# Designing an antibody Fv against adenylate kinase

The target is adenylate kinase from Gammaproteobacteria.

Target sequence: MKLALMGISGAGKDYLTEHLCAVHDFTRLSFSDQLKELATNIYPWLERDYPPLVKEAPLDLSTSQNERITISPRKIWLHLNHLREIENLIFIRMLDSKFKAGKYSNVVISDLRTNEEFAWCRNNDFKIIYLQPFKSIYQEYDFDNEIEMNKPHADYVFENKFDGVDSFELFFVNEVRNEI

Starting Fv, numbered sequentially along each chain: VH: EVQLVESGGGLVQPGGSLRLSCAASGFTFSRYYMNWVRQAPGKGLEWVGEIANELDGGTTHYAESVKGRFTISRDDSKNSLYLQMNSLKTEDTAVYYCARLTENLDEDGELLDKDFPWGQGTTVTVSS VL: DIVMTQTPLSLSVTPGQPASISCKSSQSLVFVLGYNDFNWVLQKPGQSPQRLIYEASKRDSGVPDRFSGSGSGTDFTLKISRVEAEDVGVYYCMQDLSDPTFGQGTKLEIK

Structure prediction before any mutation:
């Protein structure tokens, strides 16, 4: 089963992904994790994550040309994000390679957001669940134009009321799993 | 539209204290690192410090010239940035700007907008 | 701290003539991929600063193409191909590899 969760920040994507992985034997994939994974492949001594104070603390690095650079882990991640200027789909292509190599039985993309990510999920026969935020936390400038454009084309809609996982479990078992 | 509006400037004696505010609008304030930059009369720009976004825990960094005397804080519920200035010196006399000076990532690792807005500034005069 | 040194500190230019401002950093501002954490900022008279150039050579939105940035590592240049009256102000270089630091500024005036 191939699922993708689409929603704005705070919609509960990570929380519901953890439930799917723990209860229904899903493997989580993420477009955004590709950056940090790439960083650890380039700089093997770099951690995947840091506490906030350590994330900001500069590291003393030597370049291959013996120049010394003082740069923080956060700045390394920001800098590597500019790889999109060389290959604008780089993190999608990295995830695509991982997805095809892994041959997963059940996989969930936890962070579907952009038009290009949406197209990739469609082209690979993912079912897309739009996580509708609870209306009391929604602000006009929290709009994501690409999510708003694509949400009418999602396969399912789940309104997350943040009342635990039971309502999502019933929704998944009765509406998503039974149709696949 | 993005706006930053500073307030709280004024005349203060050496050794005194002053609190500056910056009201933000037109963007999701809690997602952005915020900075204070100052400009002494007839001088260039000097970075004062920054405060991290909510995702990065609101951690602060300061220029050496203000460490231990200045404290940056934010109230994301009020879209407000603050600069508490204690033990003021005559060399702290400047126009103080709030600004965005760095790119930001959301929790999904996507770059937020690249706009680097500055406020209009508020004047602090430290004089006997 | 990374020290940013600008030259010249003052520049008088006849309208329509070119102008050039140099900035040198105390350490390299390039990281892998050739990306430079280097910016040019303009403060017009009576106005707040505004960014002109980021990543050493990229013009910010709305900046005329008569402005061009070049350089890499430690040596950077801002060029104005034909100076106009609206270009008057103080130009600062700024690094954002670490905690930001600014050059001393270059005051551009019309002759």
């Amino acid at each position: 089963m191939k699922l993708a969760l689409m929603g704005i920040s705070g919609a509960g994507k990570d929380y519901l992904t953890e439930h799917l992985c723990a209860v229904h034997d899903f493997t989580r994939l993420s477009f955004s994790d590709q950056l940090k994974e790439l960083a650890t492949n380039i700089y093997p001594w770099l951690e995947r994550d840091y506490p906030p104070l350590v994330k900001e603390a500069p590291l003393d690095l030597s370049t291959s040309q013996n120049e010394r650079i003082t740069i923080s882990p956060r700045k390394i991640w920001l800098h590597l994000n500019h790889l999109r200027e060389i290959e604008n789909l780089i993190f999608i292509r990295m995830l695509d390679s991982k997805f095809k190599a892994g041959k997963y039985s059940n996989v969930v993309i936890s962070d579907l957001r952009t038009n290009e990510e949406f197209a990739w999920c469609r082209n690979n026969d993912f079912k897309i669940i739009y996580l509708q935020p609870f209306k009391s936390i929604y602000q006009e400038y929290d709009f994501d134009n690409e999510i708003e454009m694509n949400k009418p084309h999602a396969d399912y809609v789940f309104e997350n009321k943040f009342d635990g996982v039971d309502s999502f479990e019933l929704f998944f078992v009765n509406e998503v799993r039974n149709e696949i | 539209e993005v706006q930053l509006v500073e307030s709280g400037g004024g005349l203060v004696q050496p050794g005194g204290s002053l609190r500056l505010s910056c009201a933000a609008s037109g963007f999701t304030f809690s997602r952005y690192y915020m900075n204070w930059v100052r400009q002494a009369p007839g001088k260039g720009l000097e970075w004062v410090g920054e405060i991290a976004n909510e995702l990065d825990g609101g951690t602060t960094h300061y220029a050496e010239s203000v460490k231990g005397r200045f404290t940056i804080s934010r109230d994301d519920s009020k879209n407000s940035l603050y600069l508490q200035m204690n033990s003021l010196k005559t060399e702290d006399t400047a126009v103080y700007y709030c600004a965005r000076l760095t790119e930001n990532l959301d929790e999904d690792g996507e770059l937020l907008d690249k706009d680097f807005p500055w406020g209009q500034g508020t004047t602090v005069t430290v004089s006997s | 701290d990374i020290v940013m040194t600008q030259t010249p500190l003052s520049l008088s230019v006849t309208p329509g003539q070119p102008a050039s401002i140099s900035c040198k950093s105390s350490q390299s501002l390039v990281f892998v991929l050739g990306y430079n954490d280097f910016n040019w900022v303009l403060q017009k008279p009576g106005q707040s600063p505004q960014r002109l150039i980021y990543e050493a050579s990229k013009r910010d939105s709305g900046v005329p193409d008569r402005f061009s940035g070049s350089g890499s590592g430690t040596d950077f240049t801002l060029k104005i191909s034909r100076v106009e009256a609206e270009d008057v102000g103080v130009y600062y270089c700024m690094q954002d590899l670490s905690d930001p630091t600014f050059g001393q500024g270059t005051k551009l005036e019309i002759k």

All structures and binding effects described here are computed predictions, not measurements.

## Trial 1

What does heavy-chain T102S, in CDR-H3, do to the starting design?

Prediction: The two are level by the score, so the starting design stays. Threonine hydrogen-bonds to target R74, whereas serine makes no lasting contact. That bond appears to contribute little.

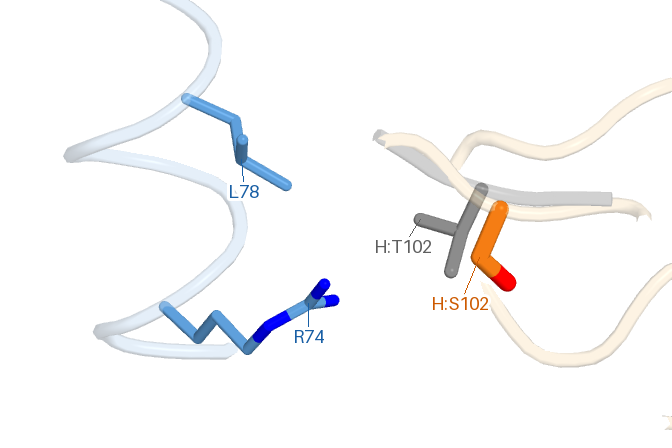
Heavy-chain T102S near target R74 and L78, with the old side chain gray, the new one orange and target residues blue. In every panel, a dashed line is a polar contact in that particular model; a bond that most other predictions lack is treated as absent in the text.

## Trial 2

How does heavy-chain E107S + light-chain L97E fare?

Prediction: The pair is inferior by the score and is dropped. In CDR-H3, E107 hydrogen-bonds to target S9 and the G10 backbone; in CDR-L3, L97 rests against target I71. The mutant cannot be placed reliably. Shortening the glutamate or putting charge beside a hydrophobic residue could be responsible.

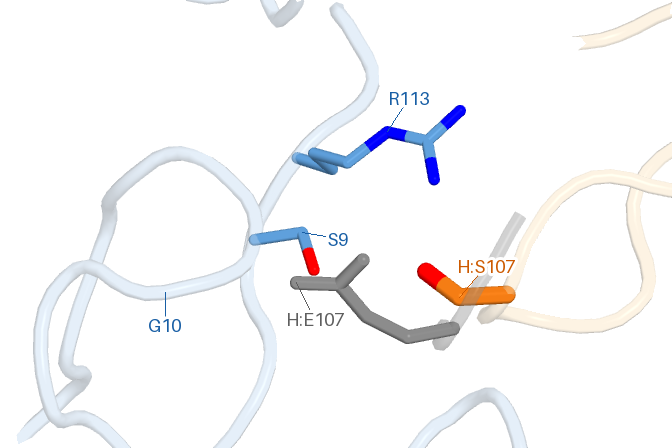
Heavy-chain E107S with target S9, G10 and R113.

## Trial 3

What follows from adding a positive charge to CDR-L1 with light-chain S28K?

Prediction: The score hardly moves, and the mutation is not kept. Serine only grazes target E67, while lysine lies against it and forms a salt bridge. Solvent exposure may make such a pairing worth little.

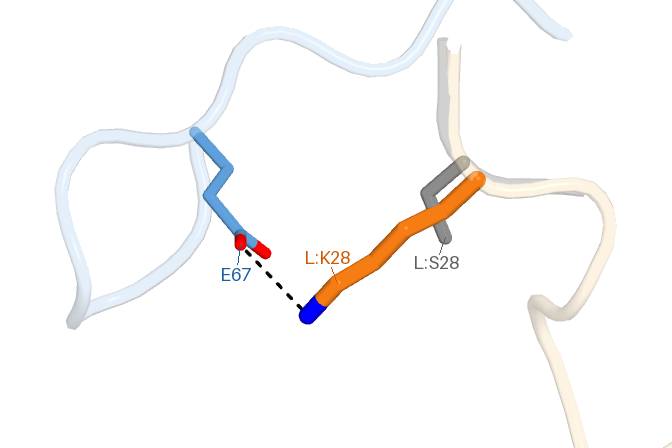
Light-chain S28K with target E67.

## Trial 4

How does an aromatic ring suit CDR-L1 in light-chain L33F?

Prediction: It ties with the starting design, which stays. Leucine touches target L83, and phenylalanine also reaches L80 and I86. The wider hydrophobic contact brings no predicted advantage, for reasons the contacts leave unclear.

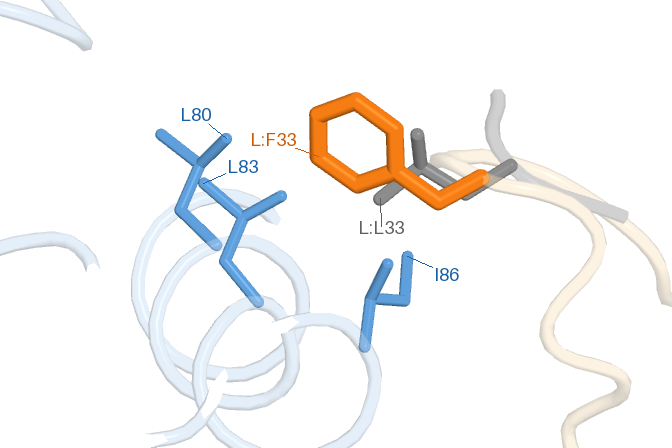
Light-chain L33F with target L80, L83 and I86.

## Trial 5

What happens with heavy-chain R31Y + light-chain S28N?

Prediction: By the score this design is inferior, and it is discarded. Beforehand, R31 in CDR-H1 sits near the similarly charged target R113, and light-chain S28 brushes target E67. Neither contact explains the decline, and the mutant has no dependable pose to inspect.

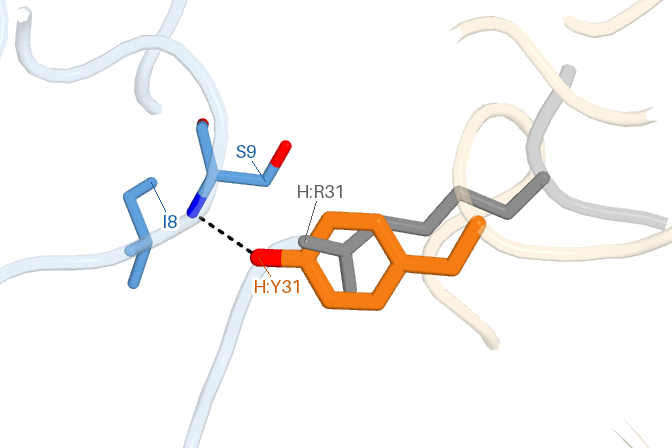
Heavy-chain R31Y with target I8 and S9.

## Trial 6

What does one extra carbon do in light-chain V30I?

Prediction: The result is comparable by the score, so valine remains. This CDR-L1 residue only skims target I69, and isoleucine finds no stable partner, suggesting a peripheral position.

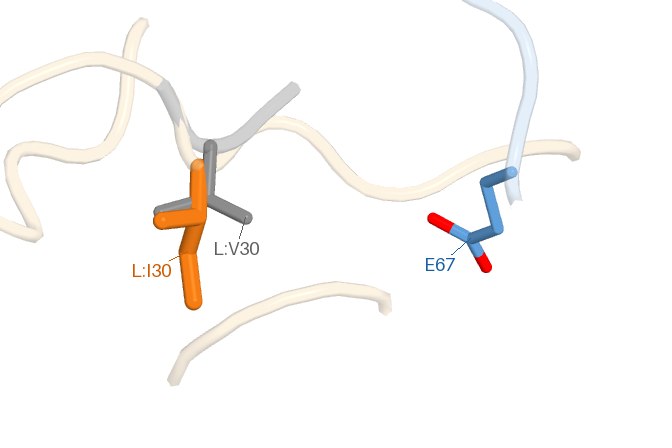
Light-chain V30I with target E67.

## Trial 7

Heavy-chain Y33E exchanges a CDR-H1 ring for an acid; what is the effect?

Prediction: The score is essentially unchanged, and tyrosine stays. It packs against and hydrogen-bonds to target E56 and R74, whereas glutamate scarcely reaches R74. The Fv shifts, and new hydrogen bonds from heavy-chain T28 and R31 to target E140 and Y141 may compensate.

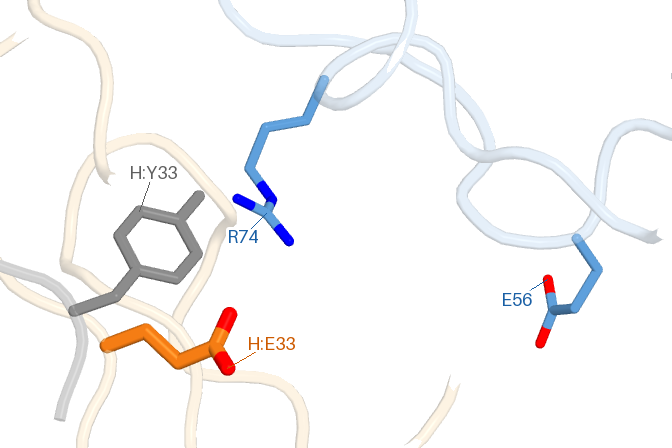
Heavy-chain Y33E with target E56 and R74.

## Trial 8

How does CDR-H3 respond to heavy-chain L111P?

Prediction: The mutant is superior by the score and becomes the best design so far. Leucine contacts target N81; proline lies against both L78 and N81 on the same helix. The pose shifts, with heavy-chain T28 trading target D142 for E140. Proline restricts the backbone, so it may hold the loop in a shape that suits this helix.

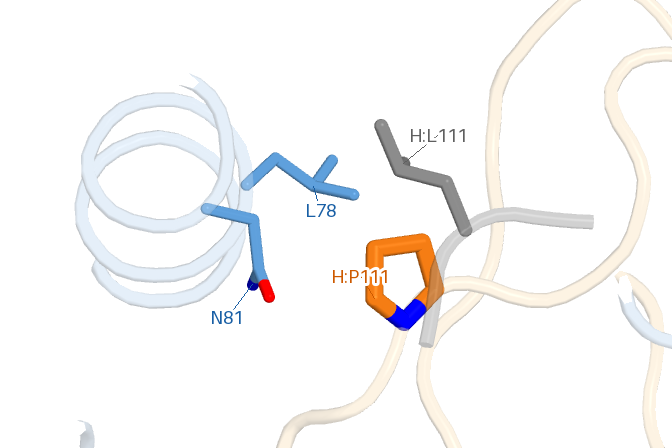
Heavy-chain L111P with target L78 and N81.

## Trial 9

With that proline in place, what comes of heavy-chain E110R + light-chain V32L?

Prediction: The pair proves superior by the score, and both mutations are carried forward. Heavy-chain E110 forms salt bridges with target R84 and R113. Arginine instead pairs with target E117 and lies against R113, despite the positive charges nearby. In CDR-L1, leucine keeps valine's packing and backbone hydrogen bond with target H79 and adds L80. The pose also moves, and the gain cannot be assigned to either mutation alone.

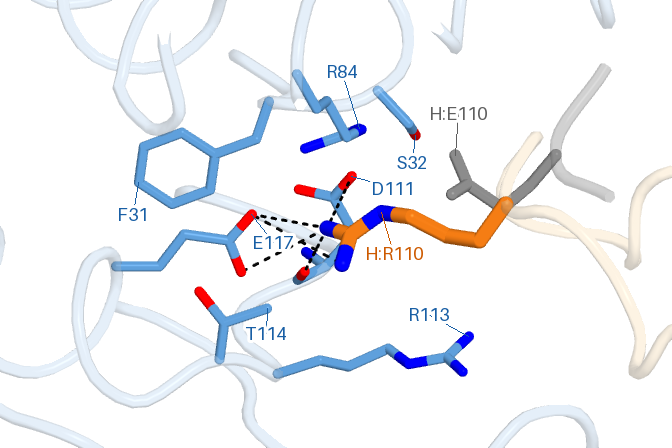
Heavy-chain E110R with target residues including R84, D111, R113 and E117.

## Trial 10

What does an added methyl group do in light-chain S98T?

Prediction: It leaves the design on a par with the best design so far and is not adopted. Either side chain in this CDR-L3 position makes only glancing contact with target T70.

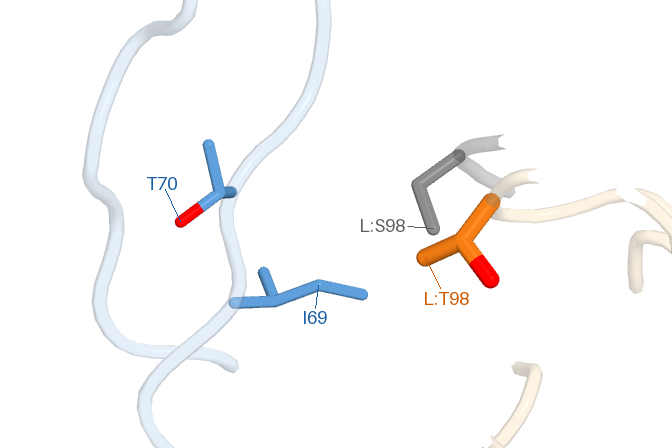
Light-chain S98T with target I69 and T70.

## Trial 11

What if heavy-chain R110F replaces the new arginine with a ring?

Prediction: The score is about the same, and arginine is retained. Phenylalanine gives up the salt bridge to target E117 but avoids charge repulsion and packs against target S32, R84, R113 and F143. Positive charge therefore seems unnecessary here, perhaps because packing can substitute.

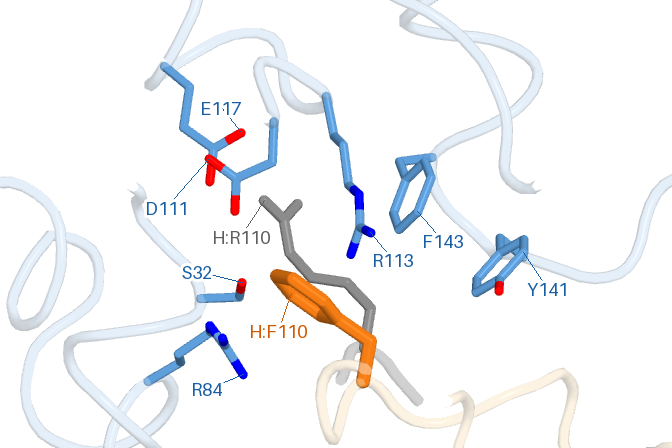
Heavy-chain R110F with target residues including S32, R84, R113, E117 and F143.

## Trial 12

How does removing a CDR-L1 charge with light-chain D37Q turn out?

Prediction: The designs are equivalent by the score, so aspartate stays. Its salt bridge to target K75 and hydrogen bond to target H79 disappear, and glutamine holds no steady contact. Those interactions apparently add little net benefit.

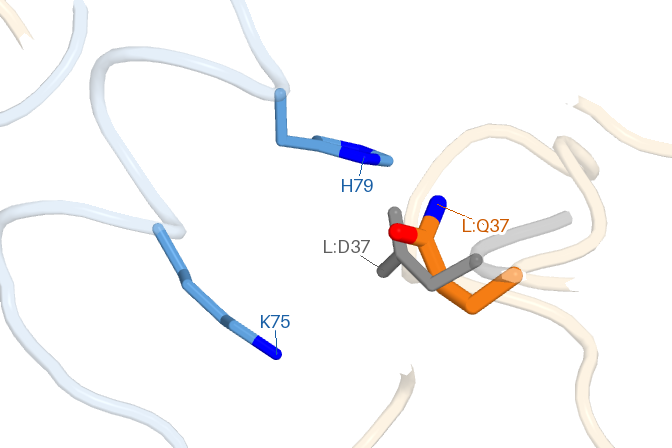
Light-chain D37Q with target K75 and H79.

## Trial 13

What happens when heavy-chain G109L adds a side chain to CDR-H3?

Prediction: This design is superior by the score and takes over as the best design so far. Glycine merely brushes target S32 and L35. Leucine packs against target K36 and W77, while its backbone hydrogen-bonds to target N81. It probably fills space beside the tryptophan ring and the lysine's hydrocarbon stem.

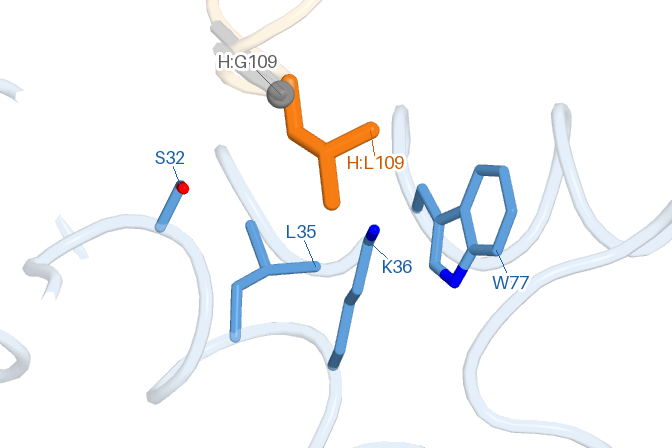
Heavy-chain G109L with target S32, L35, K36 and W77.

## Trial 14

Where does heavy-chain D106Y + K114A, both in CDR-H3, leave the design?

Prediction: It is far inferior by the score, and neither mutation is kept. Tyrosine replaces aspartate's salt bridge to target R113 with packing, and alanine loses lysine's faint contact with target H82. Nearby, heavy-chain E107 loses its bond to the target G10 backbone, and heavy-chain D108 its salt bridge to target K13. Disruption of this acidic stretch is a plausible cause, though neither mutation is tested alone.

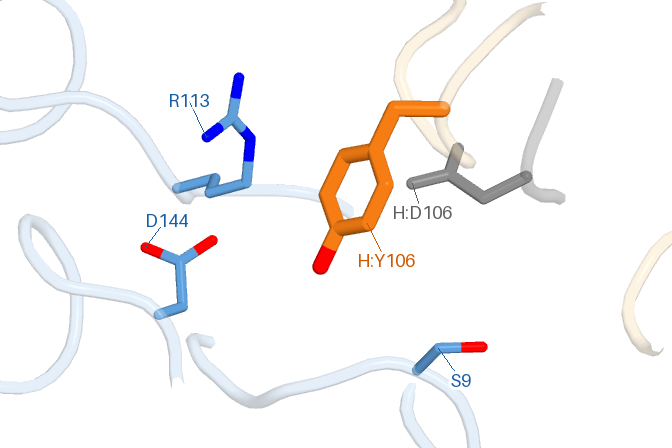
Heavy-chain D106Y with target S9, R113 and D144.

## Trial 15

What is the effect of heavy-chain D56S in CDR-H2?

Prediction: There is no clear difference by the score, and aspartate remains. A hydrogen bond replaces the salt bridge to target K55, while repulsion from target E56 goes away. These effects may cancel.

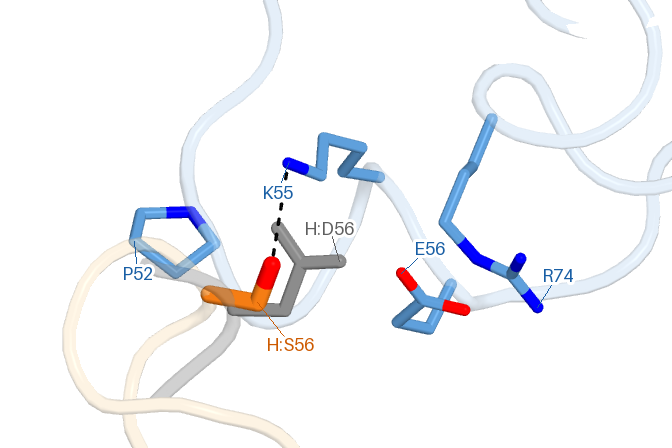
Heavy-chain D56S with target P52, K55, E56 and R74.

## Trial 16

How does heavy-chain G26Y, in CDR-H1, compare?

Prediction: It roughly matches the best design so far and is left out. Tyrosine, like glycine, only grazes target Y141, so the added bulk seems to find little to pack against.

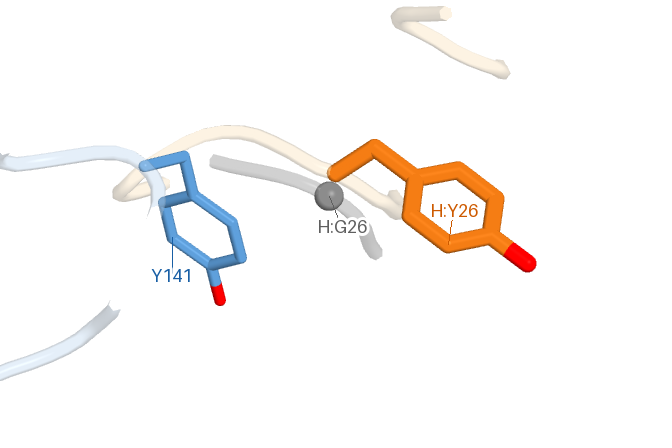
Heavy-chain G26Y with target Y141.

## The resulting design and what this target wants

The overall best comes from trial 13 and carries heavy-chain G109L + E110R + L111P with light-chain V32L. It is far superior to the start by the score, and its interface is predicted with moderate confidence.

Final sequence: VH: EVQLVESGGGLVQPGGSLRLSCAASGFTFSRYYMNWVRQAPGKGLEWVGEIANELDGGTTHYAESVKGRFTISRDDSKNSLYLQMNSLKTEDTAVYYCARLTENLDEDLRPLDKDFPWGQGTTVTVSS VL: DIVMTQTPLSLSVTPGQPASISCKSSQSLVFLLGYNDFNWVLQKPGQSPQRLIYEASKRDSGVPDRFSGSGSGTDFTLKISRVEAEDVGVYYCMQDLSDPTFGQGTKLEIK

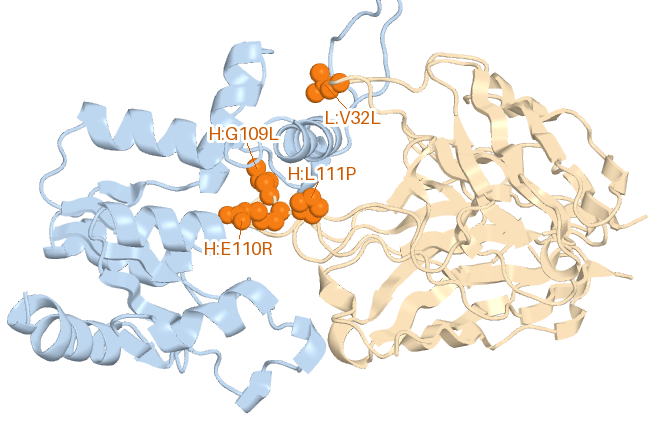
The final complex, with the target pale blue, the binder pale orange and side chains that differ from the start as orange spheres.

The predictions favor a CDR-H3 that combines an acidic stretch with close packing. Heavy-chain D106, E107 and D108 engage target S9, G10, K13 and R113. Leucine at heavy-chain 109 covers target K36 and W77, and proline at heavy-chain 111 meets target N81. Between them, arginine and phenylalanine serve about equally.

They also favor hydrophobic side chains at light-chain 31 to 33, against a target surface that includes I71, I76, H79, L80 and L83. Extra bulk at light-chain 30 or 33, or at heavy-chain 26, brings no predicted gain. The polar contacts of heavy-chain Y33, D56 and T102 and light-chain D37 appear individually replaceable.

The combinations to avoid are heavy-chain D106Y + K114A above all, heavy-chain E107S + light-chain L97E, and heavy-chain R31Y + light-chain S28N. The first two each remove an acid from CDR-H3, so the predictions favor leaving that stretch intact, although the evidence comes only from paired mutations.